# Side-chain swaps in an antibody Fv against a FeoA-like domain

The binder covers a patch of threonine- and valine-rich strands, the loops beside them and the C-terminal tail of its target, a ferrous iron transporter FeoA-like domain-containing protein. Every complex here is a computed model, and every binding outcome is a prediction drawn from those models, not a measurement.

Target sequence: MTLLNELPIGATARVTGYSDRNDPSRRRLLSMGLTPGAVVTVTRRAPLGDPVELTLRGTALCLRREEARIVTVEPLTETLPA

Starting Fv: VH: QVQLQESGPGLVKPSETLSLTCTVSGFSVSKYFLHWVRQAPGKGLEWLGVILLAEYTEYNTPFTSRLTISVDTSKNQFSLKLSSVTAADTAVYYCARLSRKADDHWGQGTLVTVSS VL: EIVLTQSPDFQSVTPKEKVTITCRASQSVFNYLHWYQQKPDQSPKLLIKHISDSASGIPSRFSGSGSGTDFTLTINSLEAEDAATYYCQQNLGLQGTFGQGTKLEIK

Here is the predicted structure of the unmutated complex.
């Protein structure tokens, strides 16, 4: 299980859910489109790791590290050449 | 060896749907990020959209209401449909495997003309 | 949305001259900036990946440099076969956005 805040810059991943369904940020993040099945790419991280910038369907999103850590993801990677 | 080839009608009437298929060999469409790119005559390259791992699509913003990219994994093909076309959609259409980790592979391109 | 602006749009050059083409990104693309060559009636061909890494089979006269938002493709000694249109491309996110292109002609 991978958390969104664990992804490196340039990584693409699919949202699978939320690690804490009772976290007060969850409703806001869902309303921004961070729903199961959504695909995001990490585009920027500040030097201290906060905030985390993503793209979602061509739109930039900016999350606090604390918000990103409650989002569970599945990394999406192409097959590497042999 | 990796190959991609575009196929479909070269002439489409205004207001109709442009439909192209990319036939792929040497790799599985379900394991890569696959793109459509077009180029109007005398103009630059324009990225249209991507399908990831045969499951997720993302489109260039001006095309989100008109563009559909889909995959047929049993035929190892992916396709483009662009609805409500006008003369501005006349272009050479390329399918491509554009990768951050592997070499690029492009189809040869196919000209589609939108004309009455 | 990331916009790539190339300069110049067009350049007429003499063989053996040094040619410089620039690409400016509207925001940092880190090292996700690539260069393509396209000759008439051909598919684009990758020249340089990740700012400065030559693609397979590319002559050493092609080099890339830059960082962040400002990038340069250099052809150190132009040959006649280099007459083509050149594009920068970014793929930081899923959208593989291209610059508007720079056309090089001989003479």

Numbering runs sequentially along each chain. Binder residues are marked VH or VL, and the parent is the best design so far.

At the start, VH lies against the target's tail at Leu76, Glu78, Thr79 and Leu80, and also reaches Gly10, Arg14, Val39, Arg57 and Gly58. VL covers target Ile9, Gly10, Thr12, Thr43 and Arg44.

## VH F33N/A102M with VL L94S

VH Phe33 rests against target Glu78 and hydrogen-bonds to it through the backbone. VH Ala102 grazes target Pro81, and VL Leu94 sits on target Thr12. The variant is predicted to bind far more weakly than the parent. It has no reliable placement, so new contacts cannot be read. Replacing two hydrophobic interface residues with polar ones may be costly, but the three swaps cannot be separated.

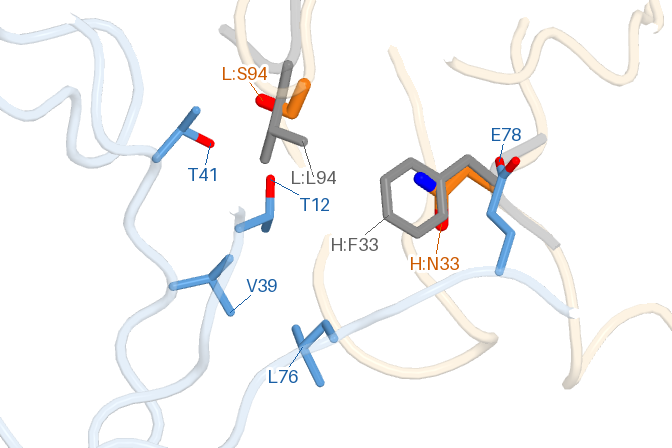
VH F33N and VL L94S overlaid on the parent's pose near target Thr12, Val39, Thr41, Leu76 and Glu78, with old side chains gray, new ones orange and target residues blue. Here and below, any dashes link polar atoms that lie close in one sampled model; the text counts only contacts that most of the models share.

## VH L98A

VH Leu98, in CDR-H3, only brushes target Glu78. With alanine, predicted affinity is much lower, and the modelled complex is uncertain. So slight a contact does not explain the loss. Leucine may support the surrounding binder loops, where shortening it alone would leave a cavity.

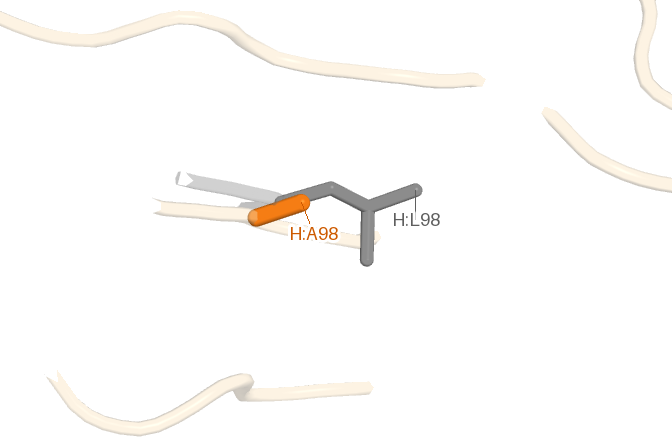
VH L98A overlaid on the parent's pose, with no target residue near enough to draw.

## VL F30H

VL Phe30, in CDR-L1, lies against target Ile9 and Arg44. The swap is predicted to be beneficial, and this variant becomes the parent. Histidine holds no steady target contact here, so no new interaction accounts for the gain. The position may simply suit a polar side chain better than a phenyl ring.

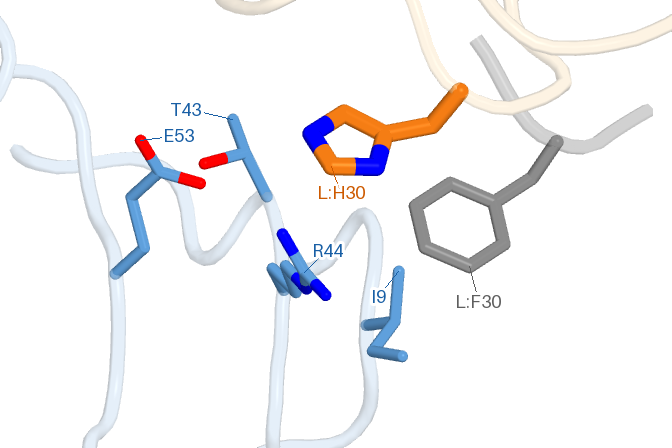
VL F30H with target Ile9, Thr43, Arg44 and Glu53.

## VH L98A on the VL His30 parent

In this parent, VH Leu98 has no persistent contact with the target. The variant is again predicted to bind much more weakly and cannot be placed with confidence. The repeat supports a structural role within the Fv.

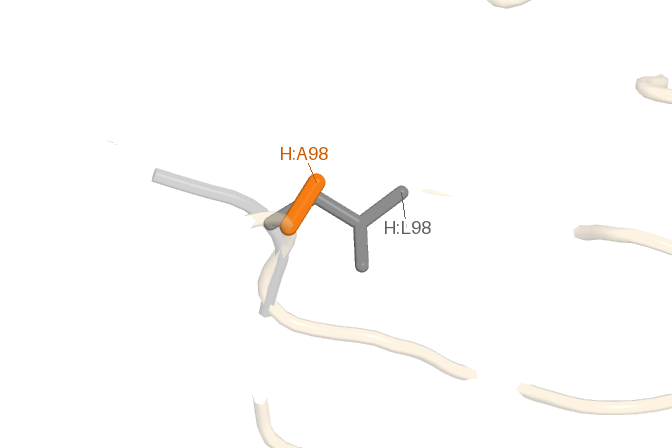
VH L98A superposed on the parent's pose, with no target residue in drawing range.

## VL H30D

VL His30 makes no lasting target contact in the parent. Aspartate is predicted to be neutral, so histidine stays. The new side chain touches target Ile9. Two quite different polar residues fare alike, which suggests that polarity matters more here than a particular shape or charge.

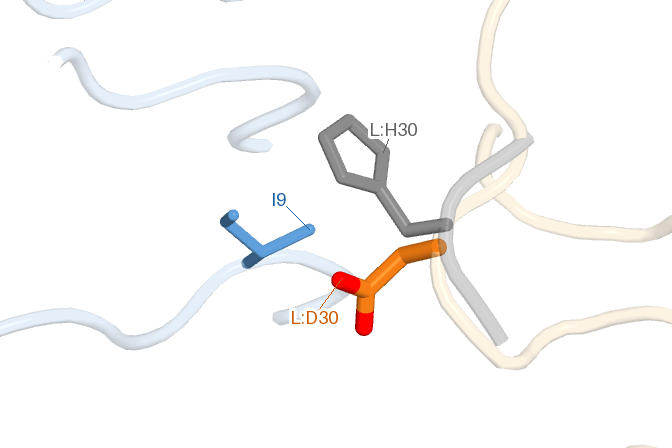
VL H30D beside target Ile9, with the parent overlaid on the variant's pose.

## VH F33G

VH Phe33, in CDR-H1, meets target Glu78 through packing and a backbone hydrogen bond. Predicted affinity is lower with glycine, which only skims Glu78. VH Tyr32 also loses its contact with that residue, and VH Glu58 loses its hydrogen bond to target Gly58. Aromatic bulk probably helps keep these nearby contacts in register.

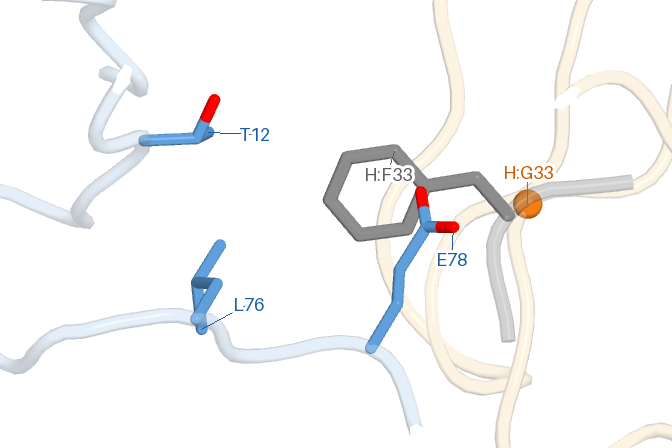
VH F33G with target Thr12, Leu76 and Glu78.

## VL L94G

VL Leu94, in CDR-L3, covers target Thr12. The variant is predicted to bind more weakly, and its position on the target is unresolved. Glycine likely gives up nonpolar contact with the threonine and loosens the loop. This agrees with the earlier variant containing VL L94S, although that swap is not tested alone.

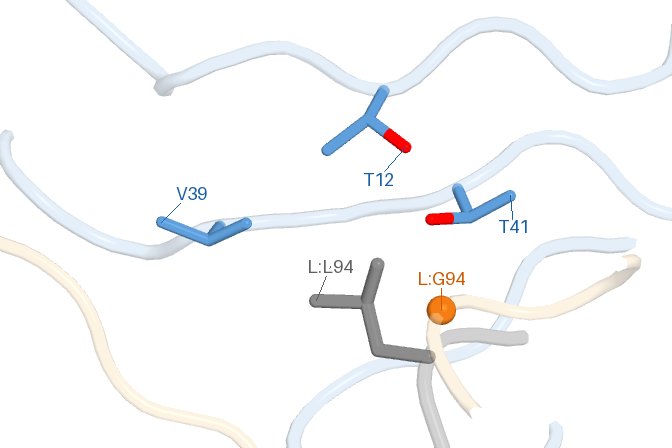
VL L94G with target Thr12, Val39 and Thr41.

## VH L53S

VH Leu53, in CDR-H2, makes hydrophobic contact with target Leu76. Serine is predicted to be deleterious. It finds no steady partner, and the binder shifts. VL His30 gains a hydrogen bond to target Glu53, and VL Leu92 meets target Thr55. Meanwhile VH Tyr32 and VH Glu58 lose their bonds to the target backbone at Thr79 and Gly58, and VL Tyr32 leaves target Gly10. The leucine pair appears to anchor the pose in a way the new contacts cannot replace.

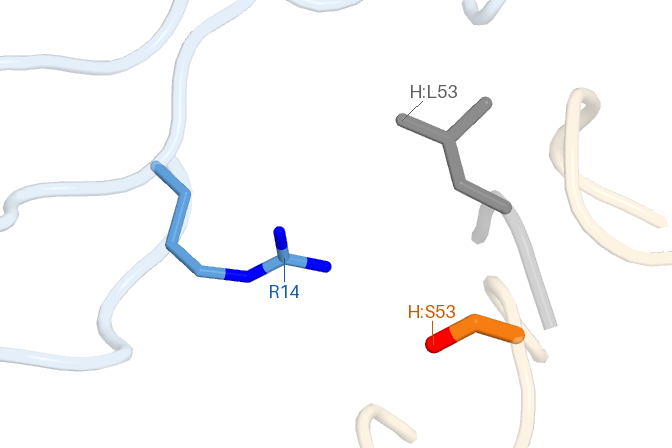
VH L53S with target Arg14, the parent overlaid on the variant's pose.

## VH Y56R

VH Tyr56, also in CDR-H2, leans on target Val39. Predicted affinity is far lower with arginine, and no dependable pose emerges. The swap removes an aromatic face from the valine and probably brings positive charge close to target Arg14 and Arg57.

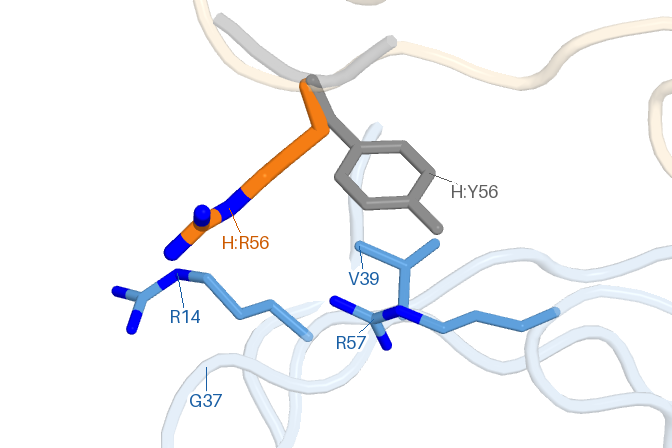
VH Y56R with target Arg14, Gly37, Val39 and Arg57.

## VH S99R/R100Y with VL L92Y

VH Ser99 hydrogen-bonds to target Glu78, VH Arg100 bonds to the backbone of target Gly10, and VL Leu92 rests on target Thr43. Together the swaps are predicted to be strongly deleterious. The complex is too uncertain to show new contacts. Crowding and lost hydrogen bonds are both plausible, but no single swap can be blamed.

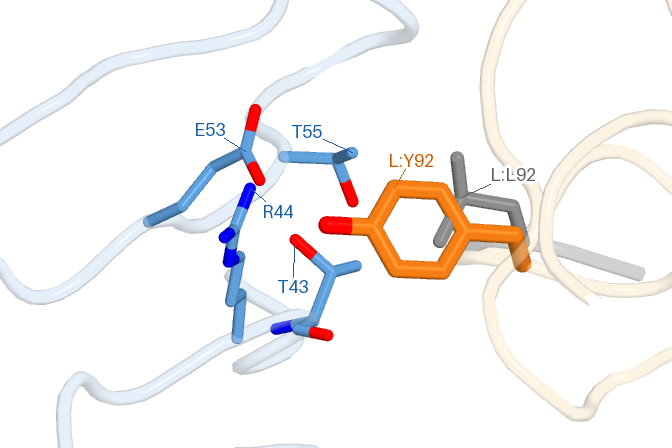
VL L92Y overlaid on the parent's pose near target Thr43, Arg44, Glu53 and Thr55.

## VL G93P

VL Gly93, in CDR-L3, lightly touches target Thr41 and Thr55. The proline variant is predicted to bind more tightly and becomes the parent, keeping VL F30H. Contact stays light but now extends to target Thr43. Proline restricts the backbone, so it may hold the loop in a shape that fits these threonines.

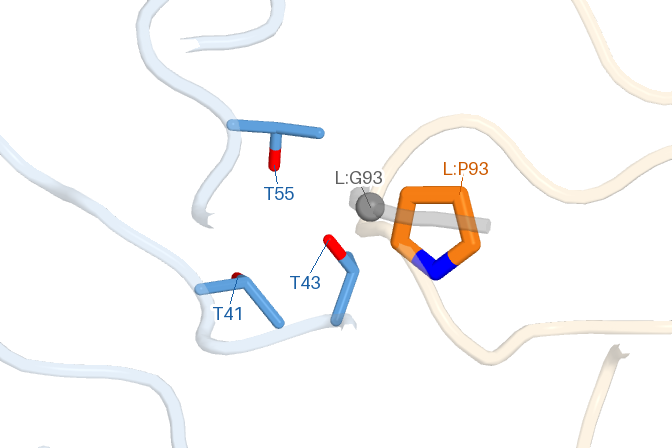
VL G93P with target Thr41, Thr43 and Thr55.

## VH K31H

VH Lys31, in CDR-H1, forms a backbone-to-backbone hydrogen bond with target Thr79. Predicted affinity is essentially unchanged, and lysine is retained. Histidine keeps the bond and lies against Thr79, while VH Ala102 loses contact with target Pro81. A main-chain interaction plausibly works with either side chain.

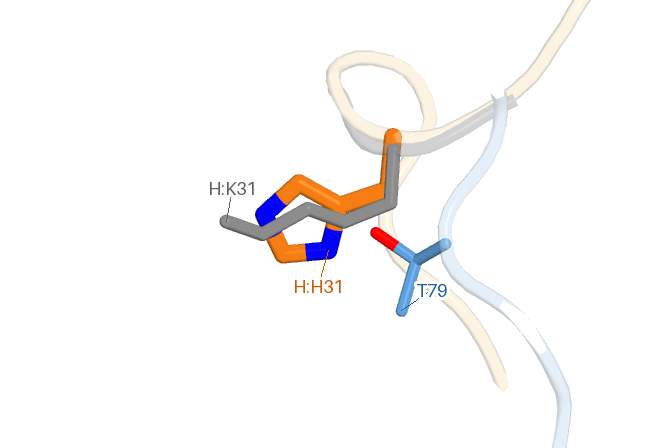
VH K31H with target Thr79.

## VH L52F

VH Leu52, in CDR-H2, sits just within reach of target Thr12, Val39 and Leu76. With phenylalanine, the Fv is predicted to bind far more weakly and has no trustworthy placement. Light contact need not mean spare room: the rigid ring may be too large for the space among these residues.

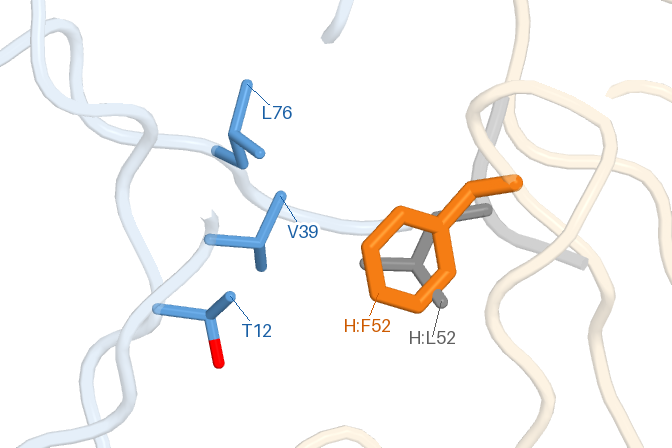
VH L52F with target Thr12, Val39 and Leu76.

## VH R100H

VH Arg100, in CDR-H3, hydrogen-bonds to the backbone of target Gly10. This swap is predicted to be highly deleterious, and the binding geometry becomes uncertain. Histidine is shorter and mostly uncharged, so it probably cannot match arginine's reach or charge. Losing this arginine may also contribute to the result for the variant containing VH R100Y.

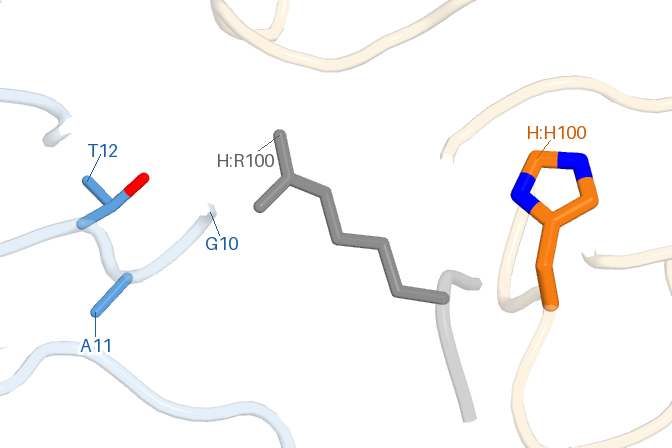
VH R100H overlaid on the parent's pose near target Gly10, Ala11 and Thr12.

## VH E58R

VH Glu58, in CDR-H2, hydrogen-bonds to the backbone of target Gly58. Reversing the charge gives much lower predicted affinity. Arginine merely grazes target Thr55, and VH Tyr56 loses its contact with target Arg57. Repulsion from Arg57 and loss of the backbone bond are the likely causes.

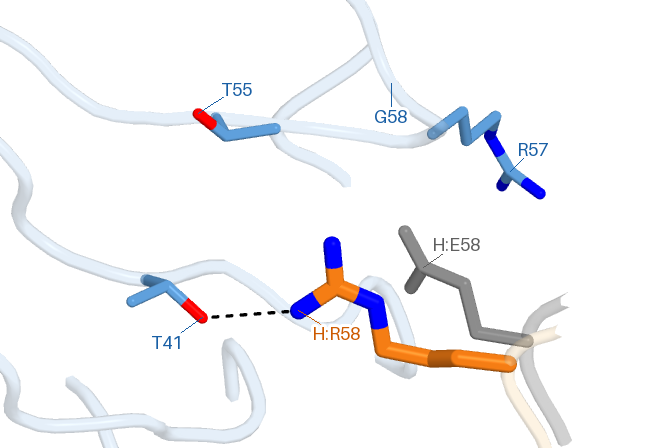
VH E58R with target Thr41, Thr55, Arg57 and Gly58.

## VH F33W/L98A/D103F

VH Phe33 lies against target Glu78 and bonds to it through the backbone, while VH Leu98 and VH Asp103 have no stable target contact. The variant is predicted to bind more tightly and becomes the parent.

VH Trp33 now rests on target Thr12, VH Ala98 brushes target Glu78, and VH Phe103 has no steady partner on the target. VH Leu53 gains contact with target Thr77, while VH Tyr32 loses its packing against target Thr79. In CDR-H3, VH Arg100 trades its bond to target Gly10 for one from its own backbone to Glu78. VH Lys101 leaves target Leu80 and takes over the Gly10 bond.

VH L98A alone is predicted to be strongly deleterious in two parents, so its effect appears to depend on context. The larger tryptophan may fill space that the leucine vacates. No variant isolates that pair or VH D103F, so the gain belongs to the combination.

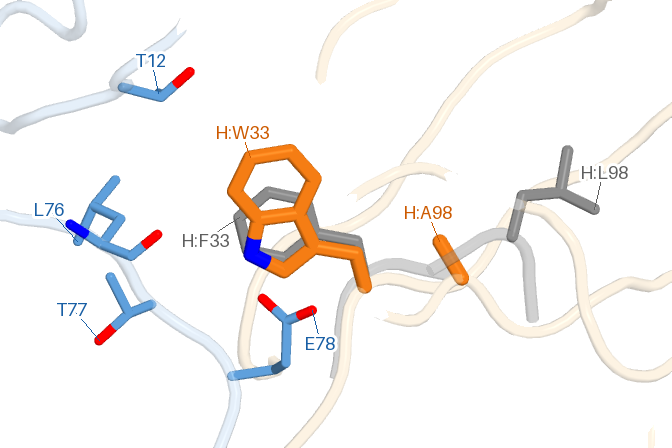
VH F33W/L98A with target Thr12, Leu76, Thr77 and Glu78.

## VH F33W/L98A/D103F with VL F30H/G93P

The best design overall carries these five swaps, and its predicted affinity is far higher than that of the starting Fv.

Final Fv: VH: QVQLQESGPGLVKPSETLSLTCTVSGFSVSKYWLHWVRQAPGKGLEWLGVILLAEYTEYNTPFTSRLTISVDTSKNQFSLKLSSVTAADTAVYYCARASRKAFDHWGQGTLVTVSS VL: EIVLTQSPDFQSVTPKEKVTITCRASQSVHNYLHWYQQKPDQSPKLLIKHISDSASGIPSRFSGSGSGTDFTLTINSLEAEDAATYYCQQNLPLQGTFGQGTKLEIK

Its interface is modelled with confidence. VH Glu55 forms a salt bridge with target Arg14, and both VH Tyr56 and the backbone of VH Thr57 hydrogen-bond to target Arg57. VL His30 touches target Ile9, whose backbone bonds to VL Tyr32. The starting contacts of VH Glu58, VH Ser99 and VL Leu94 are not among the steady ones in this model.

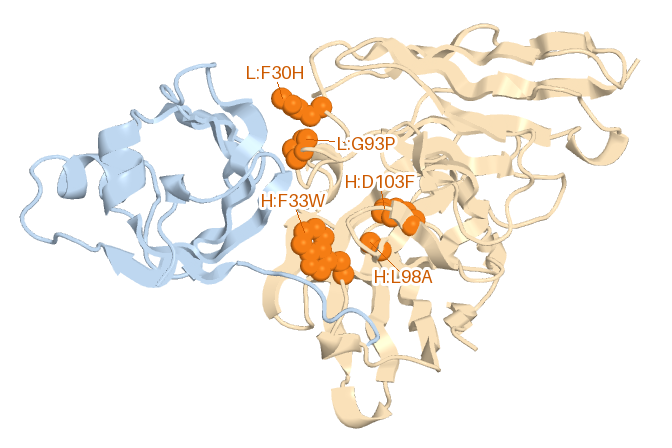
The final complex, with the target pale blue, the binder pale orange and side chains that differ from the start as orange spheres.

## What this target wants from a binder

The predictions favor hydrogen bonds to the target's tail and Ile9–Gly10 loop, with closely fitted hydrophobic residues between them. VH 31 bonds through its backbone and accepts lysine or histidine. VH 33 favors a large aromatic, and VH 100 arginine. Leucine suits VH 52, VH 53 and VL 94, around target Leu76 and Thr12. Near target Arg14 and Arg57, the favored arrangement is tyrosine at VH 56 with glutamates at VH 55 and VH 58. VL does best with a polar residue at 30 and proline at 93.

The predictions disfavor arginine at VH 56 or VH 58, a phenyl ring at VH 52, and trimming hydrophobic contacts to glycine or serine. They also disfavor shrinking VH Leu98 alone: alanine there is favored only together with VH Trp33 and VH Phe103.